Reshaping a minibinder against an S1 motif domain-containing protein

The target is an S1 motif domain-containing protein, or possibly one domain of it: MRQGVLMLTDHQECRVTVTAVAPVGVLVDADGDEGFIDQAKLPSWWSDVPHVSVGDRLRAVVLDASRTPPRLSALPGDMRRAETLRRTGQ

The starting minibinder is: PFFIPEPLTDDQLREFTDYIEDWMEAQGMSAEESHALWQEIRAQYQAVKAAARARERRRRRGRQ

Predicted structure:
Amino acid sequence: MRQGVLMLTDHQECRVTVTAVAPVGVLVDADGDEGFIDQAKLPSWWSDVPHVSVGDRLRAVVLDASRTPPRLSALPGDMRRAETLRRTGQ
Amino acid sequence: PFFIPEPLTDDQLREFTDYIEDWMEAQGMSAEESHALWQEIRAQYQAVKAAARARERRRRRGRQ
């Protein structure tokens, strides 16, 4: 559904709320826009900490806004790369 | 079977996940196939972390 301008853009950093958890990843809400974070793009999936749950807040960056839903990442390395790309106009 | 001798830094993890995702896309893997491969990779990464912890414990006890 598109009622206005696109809300998410590539390399954009946002805070998101987990809305659904599945084995392949999580659906998130980014200020009213839906997003998806693959399991491998969640730091908790790689660590000993508990897996994310519905309602959790995460920092994330947009990897590909053209997908339906847009693909995001919560990995710190992706956040740093996105910052670099934003800074250089990439 | 991946050869990851040490735990990865944040930047290395990003590069690694990008590489694996690109490889999966090039293979035309389904979501289920991709999930299974990620599970194998995660298990190996956990083993790498456990080995690193064990090496650290031996180093502390057997310091020379």

All structures and binding outcomes here are computed predictions, not laboratory measurements.

Round 1 swaps the binder's arginine 14 to tyrosine and isoleucine 41 to leucine. Arg14, in the first helix, rests against target Gly77, Asp78 and the like-charged Arg81, while Ile41, in the second, touches target Trp46. Computed binding goes down sharply, so the starting design remains the baseline. The variant has no reliable placement on the target, which leaves its contacts unknown and either swap a suspect.

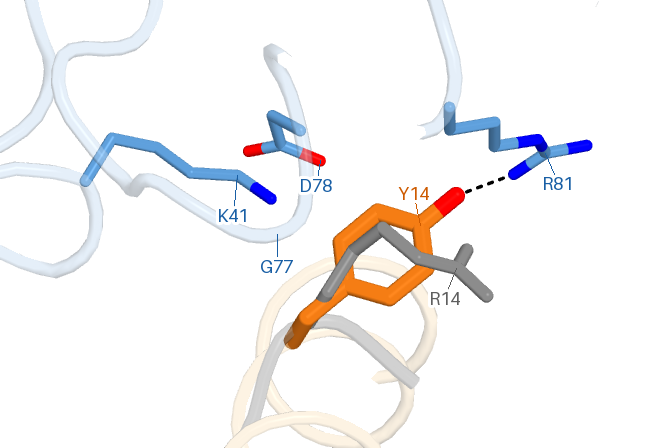
Arginine 14 to tyrosine near target Lys41, Gly77, Asp78 and Arg81, with the old side chain gray, the new one orange and target residues blue. Here and below, any dashes link polar atoms that lie close in one sampled model; the discussion ignores those that don't recur across predictions.

Round 2 changes binder aspartate 10 to leucine and glutamate 21 to aspartate. Asp10 touches target Pro76 and forms a salt bridge with Arg80, and Glu21 sits near the similarly negative target Asp38. The pair is predicted to be very harmful, and no dependable complex emerges. Leucine cannot make a salt bridge, and aspartate retains the negative charge at 21, which may both matter.

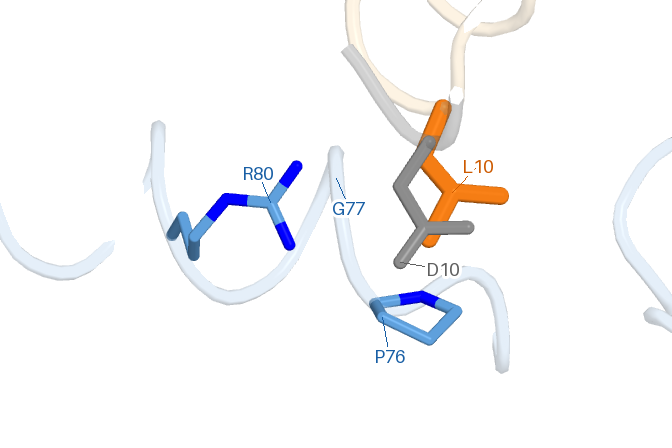
Aspartate 10 to leucine beside target Pro76, Gly77 and Arg80.

Round 3 takes binder arginine 14 to lysine and phenylalanine 16 to lysine. Arg14 lies along the target's Gly77, Asp78 and Arg81, and Phe16 leans on its Trp46. The variant comes out behind in the prediction, with its position uncertain. Lysine preserves the charge at 14, but at 16 it probably covers tryptophan less well than an aromatic ring does.

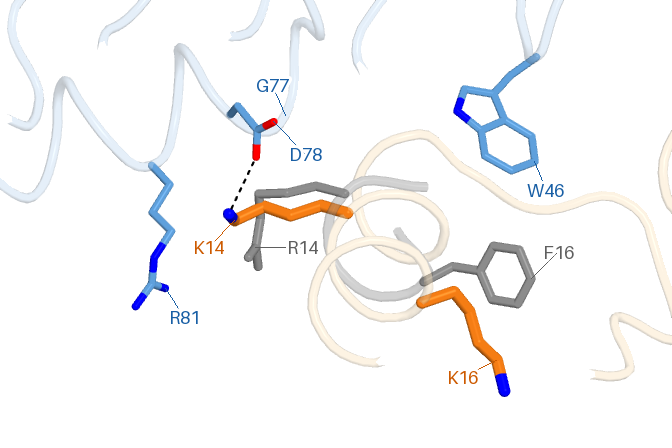
Arginine 14 to lysine and phenylalanine 16 to lysine, with target Trp46, Gly77, Asp78 and Arg81.

Round 4 swaps arginine 42 to tyrosine and lysine 49 to histidine in the binder's second helix. Arg42 lies against target Trp45 and hydrogen-bonds to its backbone. Lys49 bonds to the backbone of target Trp46 and pairs with Asp48. This is a far poorer predicted binder, with no settled placement. Both rings may lack the reach of the long, flexible side chains they replace.

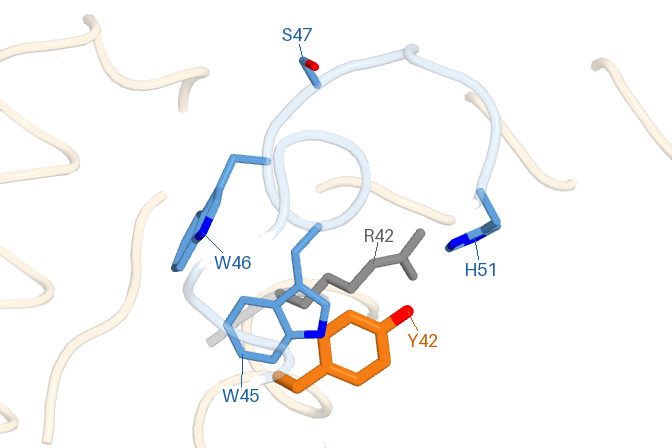
Arginine 42 to tyrosine near target Trp45, Trp46, Ser47 and His51.

Round 5 combines binder arginine 14 to tyrosine with threonine 17 to asparagine. Arg14 contacts the target around Asp78, while Thr17 hydrogen-bonds to target Lys41 and touches Trp46. The swaps are expected to hurt badly, and the binder cannot be placed with confidence. Asparagine can still hydrogen-bond, but lacks the methyl group that may help threonine fit against tryptophan.

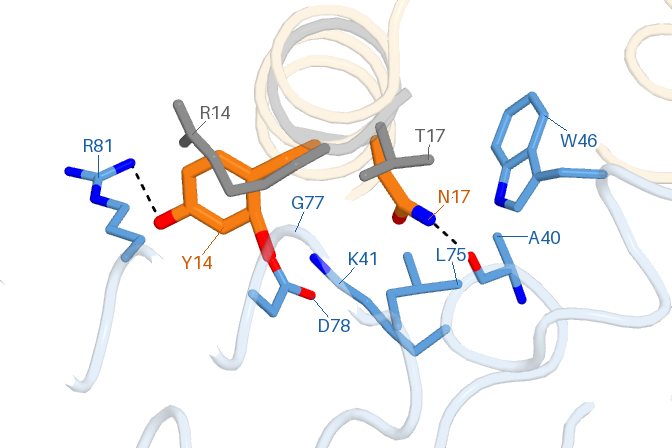
Arginine 14 to tyrosine and threonine 17 to asparagine, with target residues including Lys41, Trp46, Asp78 and Arg81.

In round 6, the binder swaps are glutamine 39 to alanine, arginine 42 to proline and arginine 53 to asparagine. Gln39 grazes target Trp45, Arg42 bonds to that residue's backbone, and Arg53 forms a salt bridge with target Asp48. Computed binding falls steeply, leaving no trustworthy arrangement. Proline tends to break helices and is a plausible cause, though the charge at 53 is also gone.

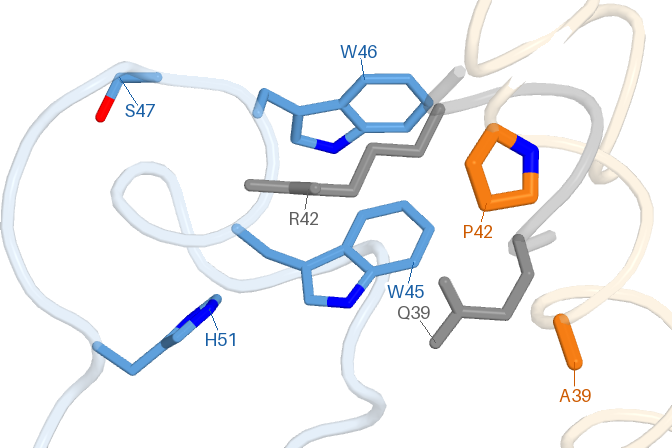
Arginine 42 to proline and glutamine 39 to alanine, overlaid on the baseline's pose near target Trp45, Trp46, Ser47 and His51.

Round 7 changes binder isoleucine 41 to proline and arginine 42 to lysine, neighbors that contact target Trp46 and Trp45 respectively. The design comes out far behind in the prediction, without a convincing complex. Proline may distort the helix just where it meets the tryptophans, so little can be said about the milder lysine swap.

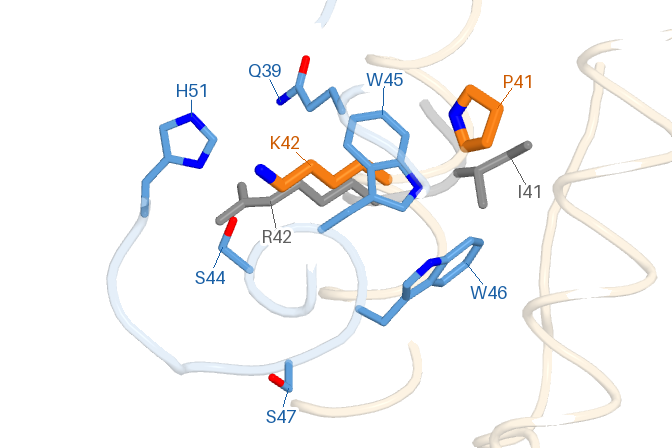
Isoleucine 41 to proline and arginine 42 to lysine, with target residues including Trp45 and Trp46.

Round 8 takes binder aspartate 10 to valine, aspartate 18 to tryptophan and arginine 42 to glutamine. Asp10 pairs with target Arg80, Asp18 pairs with target Lys41 while lying near Asp78, and Arg42 holds target Trp45. Together the swaps are predicted to be strongly harmful. The new contacts are unresolved, but removing charged partners from both helices could explain the loss.

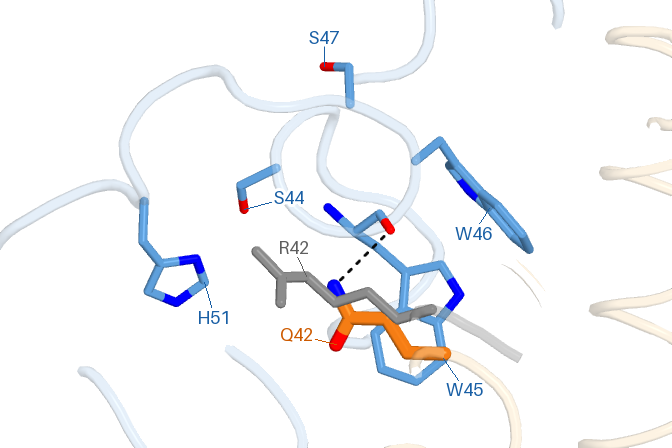
Arginine 42 to glutamine near target Ser44, Trp45, Trp46, Ser47 and His51.

Round 9 swaps binder leucine 13 to methionine and isoleucine 41 to serine. The old residues meet target Trp46 from different helices. The result is a much poorer predicted binder whose placement is unclear. Methionine remains hydrophobic, but small, polar serine probably leaves the tryptophan less well enclosed.

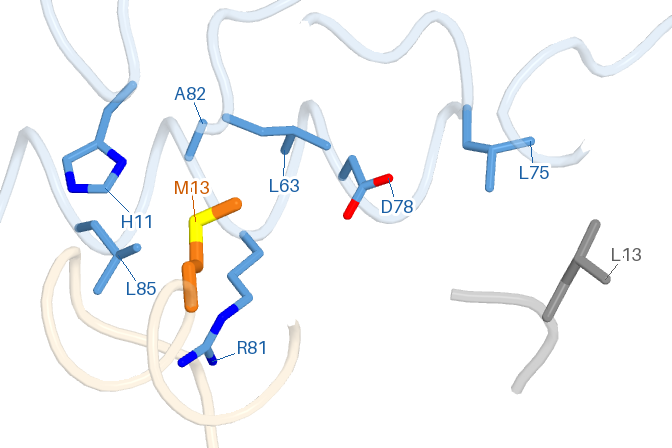
Leucine 13 to methionine, overlaid on the baseline's pose, with target residues including Leu75, Asp78 and Arg81.

Round 10 changes binder arginine 42 to methionine and glutamine 46 to leucine. These residues hydrogen-bond to the target backbone at Trp45 and Trp46 respectively. Computed binding goes down a long way, and no reliable complex forms. Neither new side chain can donate such a bond. Every variant lacking Arg42 has fared badly, which suggests it matters, although it has never been swapped alone.

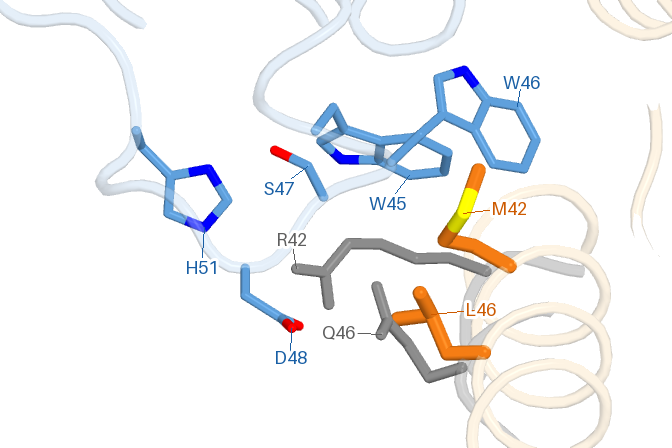
Arginine 42 to methionine and glutamine 46 to leucine, overlaid on the baseline's pose near target Trp45, Trp46, Ser47, Asp48 and His51.

Round 11 takes binder tryptophan 23 to tyrosine, glutamine 27 to leucine and glutamine 39 to arginine. Trp23 and Gln27 have no lasting target contact, and Gln39 only brushes target Trp45. The set is predicted to be harmless but no advance, and is not kept. Arg39 brushes the same tryptophan and the others stay clear, so the interface probably changes little.

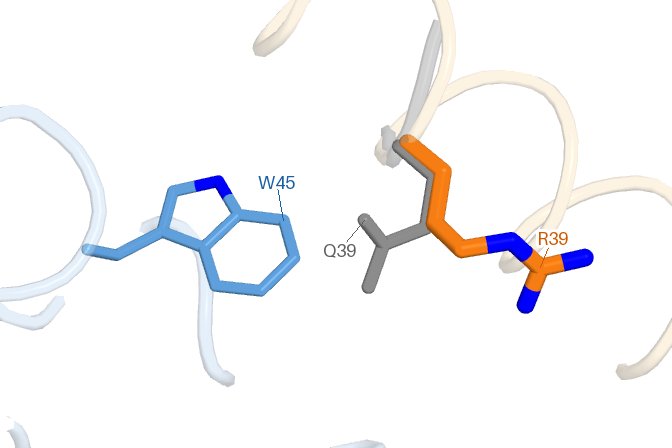
Glutamine 39 to arginine beside target Trp45.

Round 12 pairs binder arginine 14 to tyrosine with aspartate 18 to tryptophan. Arg14 lies against target Gly77, Asp78 and Arg81, and Asp18 forms a salt bridge with target Lys41. The combination is expected to hurt severely and gives no credible placement. Bulky aromatic rings may suit this charged patch poorly.

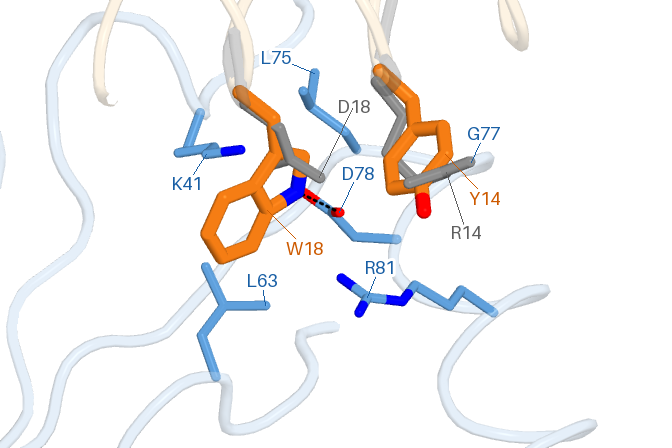
Arginine 14 to tyrosine and aspartate 18 to tryptophan, with target residues including Lys41, Asp78 and Arg81.

Round 13 swaps binder histidine 35 to alanine and glutamine 46 to leucine. His35 touches target Pro23 and Val24 and hydrogen-bonds to target Gln39, while Gln46 bonds to the backbone of target Trp46. Computed binding goes up sharply, and this variant becomes the baseline. Ala35 only skims target Val24 and Gln39, Leu46 settles against target Ser47, and binder Lys49 loses its salt bridge to Asp48. The lost bonds do not explain a gain, but alanine and leucine both favor helices, and a smaller residue at 35 may let the binder seat better. Leu46 also appeared in round 10, which casts more suspicion on the Arg42 swap there.

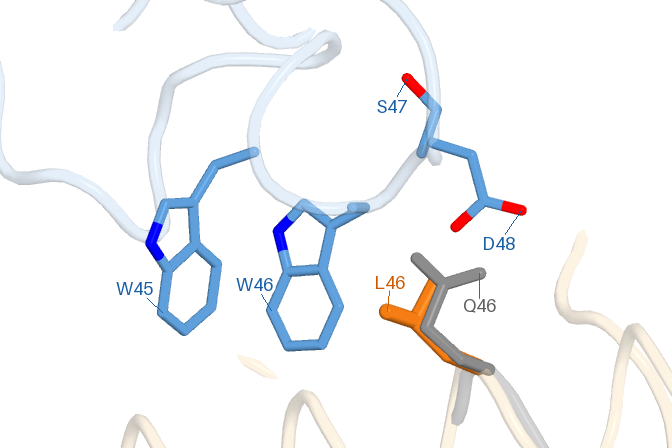
Glutamine 46 to leucine near target Trp45, Trp46, Ser47 and Asp48.

Round 14 changes binder alanine 35 to threonine and leucine 46 to isoleucine. Ala35 lightly touches target Val24 and Gln39, and Leu46 rests on target Ser47. The variant comes out about level in the prediction, so the baseline stands. Thr35 makes the same light contacts, and Ile46 grazes target Trp46, Ser47 and Asp48. Binder Arg42 now touches target Pro50 and Lys49 regains its salt bridge, without net benefit. Both swapped positions seem to accept similar side chains.

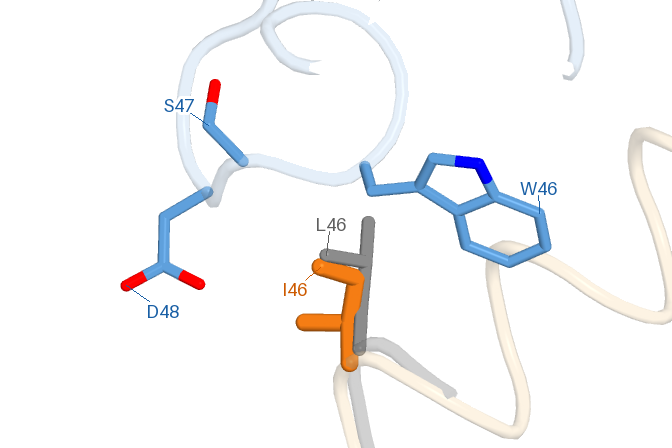
Leucine 46 to isoleucine beside target Trp46, Ser47 and Asp48.

Round 15 takes binder alanine 35 to histidine, tryptophan 38 to phenylalanine and lysine 49 to valine. Ala35 skims target Val24 and Gln39, Trp38 spans target Ala40, Trp45 and Trp46, and Lys49 bonds to the Trp46 backbone. This is a far poorer predicted binder. His35 again meets target Pro23 and Gln39, Phe38 keeps Ala40 and Trp45 but misses Trp46, and Val49 makes no steady contact. The smaller ring at 38 and the returning histidine are both plausible causes.

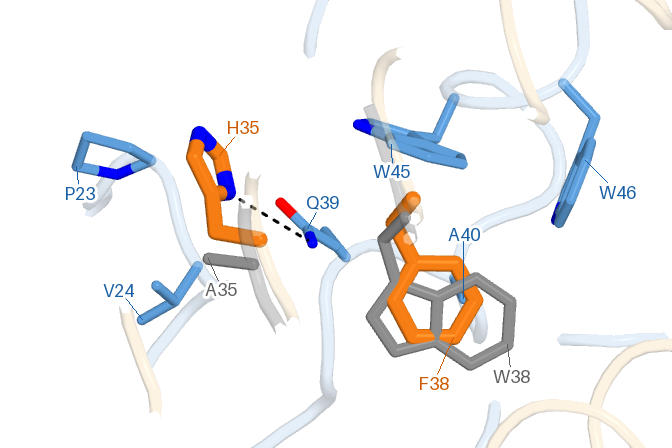
Tryptophan 38 to phenylalanine and alanine 35 to histidine, with target Pro23, Val24, Gln39, Ala40, Trp45 and Trp46.

Round 16 swaps binder aspartate 11 to asparagine, threonine 17 to histidine and leucine 46 to isoleucine. Asp11 pairs with target Arg80, Thr17 contacts target Lys41 and Trp46, and Leu46 touches target Ser47. Computed binding drops heavily, and the placement becomes uncertain. Since Ile46 was tolerated in round 14, the lost charge at 11 or the bulkier residue at 17 seems likelier to be responsible.

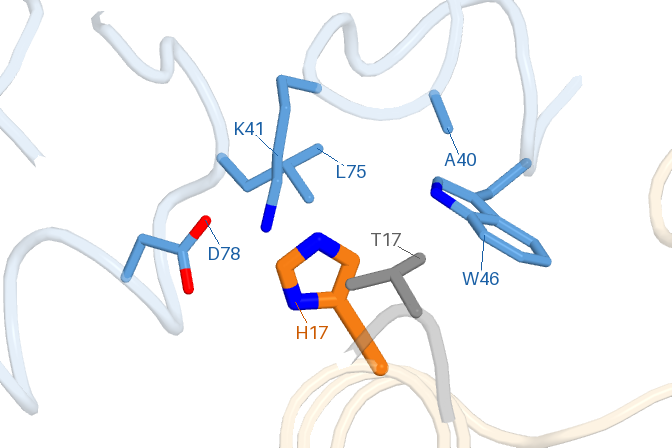
Threonine 17 to histidine near target Ala40, Lys41, Trp46, Leu75 and Asp78.

Round 17 changes binder tyrosine 19 to glutamate, glutamate 21 to phenylalanine and lysine 49 to valine. Tyr19 has no regular target contact, Glu21 sits near the like-charged target Asp38, and Lys49 bonds to the backbone of target Trp46. The set is predicted to be helpful and joins Ala35 and Leu46 in the baseline. Phe21 lies across target Asp38, Ala40 and Lys41, and binder Leu13 now reaches target Leu75, while Glu19 and Val49 stay clear. Trading charge repulsion for packing at 21 is the likeliest reason, though that swap is not tested alone.

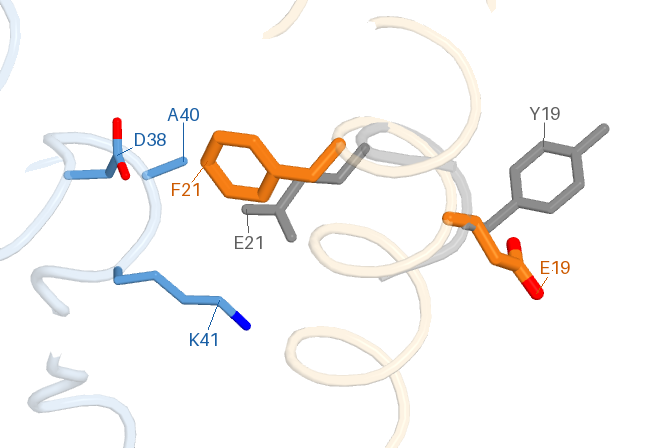
Glutamate 21 to phenylalanine and tyrosine 19 to glutamate, with target Asp38, Ala40 and Lys41.

Round 18 takes binder phenylalanine 3 to histidine, aspartate 22 to alanine and glutamate 25 to aspartate. Phe3 is in a loop, the others are in the first helix, and none steadily touches the target. Computed binding is essentially unchanged, and the swaps are dropped. The replacements also stay off the target, which probably explains the indifference.

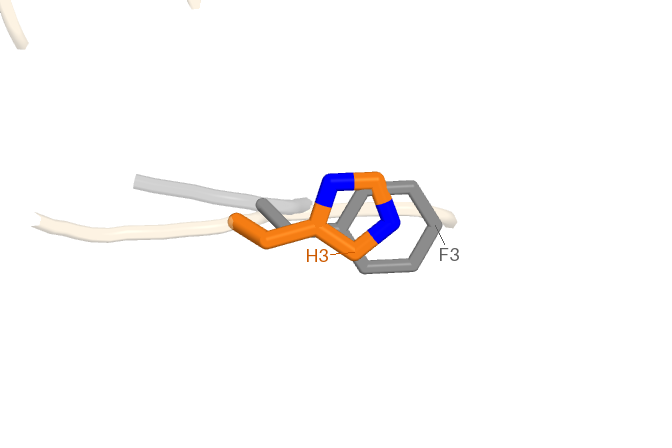
Phenylalanine 3 to histidine, with no target residue near enough to show.

The best design is that of round 17, carrying Glu19, Phe21, Ala35, Leu46 and Val49. It is a far better predicted binder than the start, with a confidently modelled interface.

Its sequence is: PFFIPEPLTDDQLREFTDEIFDWMEAQGMSAEESAALWQEIRAQYLAVVAAARARERRRRRGRQ

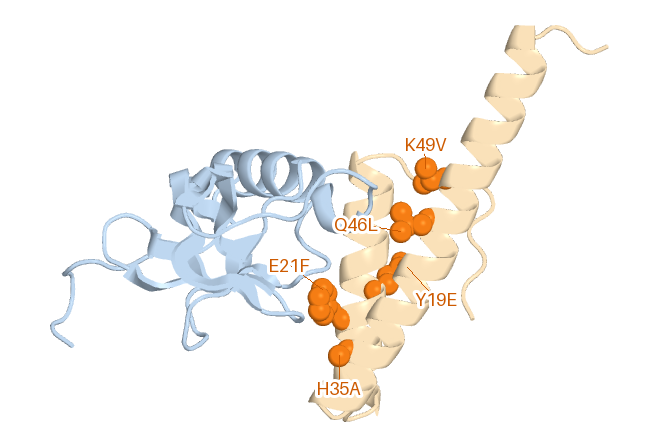
The final complex, with the target pale blue, the binder pale orange and side chains that differ from the start as orange spheres.

The predictions favor a binder whose two helices enclose target Trp45 and Trp46. Binder Leu13, Phe16, Thr17, Trp38, Ile41 and Tyr45 all meet Trp46, so mostly hydrophobic side chains belong here, with the large ring at 38 retained and arginine at 42 to hold Trp45 and its backbone. Around this core, binder Thr17 and Asp18 provide polar partners for target Lys41, Arg14 lies by target Asp78, Asp10 touches target Pro76, and Arg53 pairs with target Asp48.

The predictions also favor an aromatic ring over an acid at binder position 21, a small residue such as alanine or threonine at 35, and leucine or isoleucine at 46, whereas lysine at 49 appears dispensable. They argue against prolines in the second helix, charged or small polar replacements for the hydrophobic residues around target Trp46, and bulky rings at binder positions 14, 17 and 18. Because swaps always come in groups, each single-position preference remains an inference.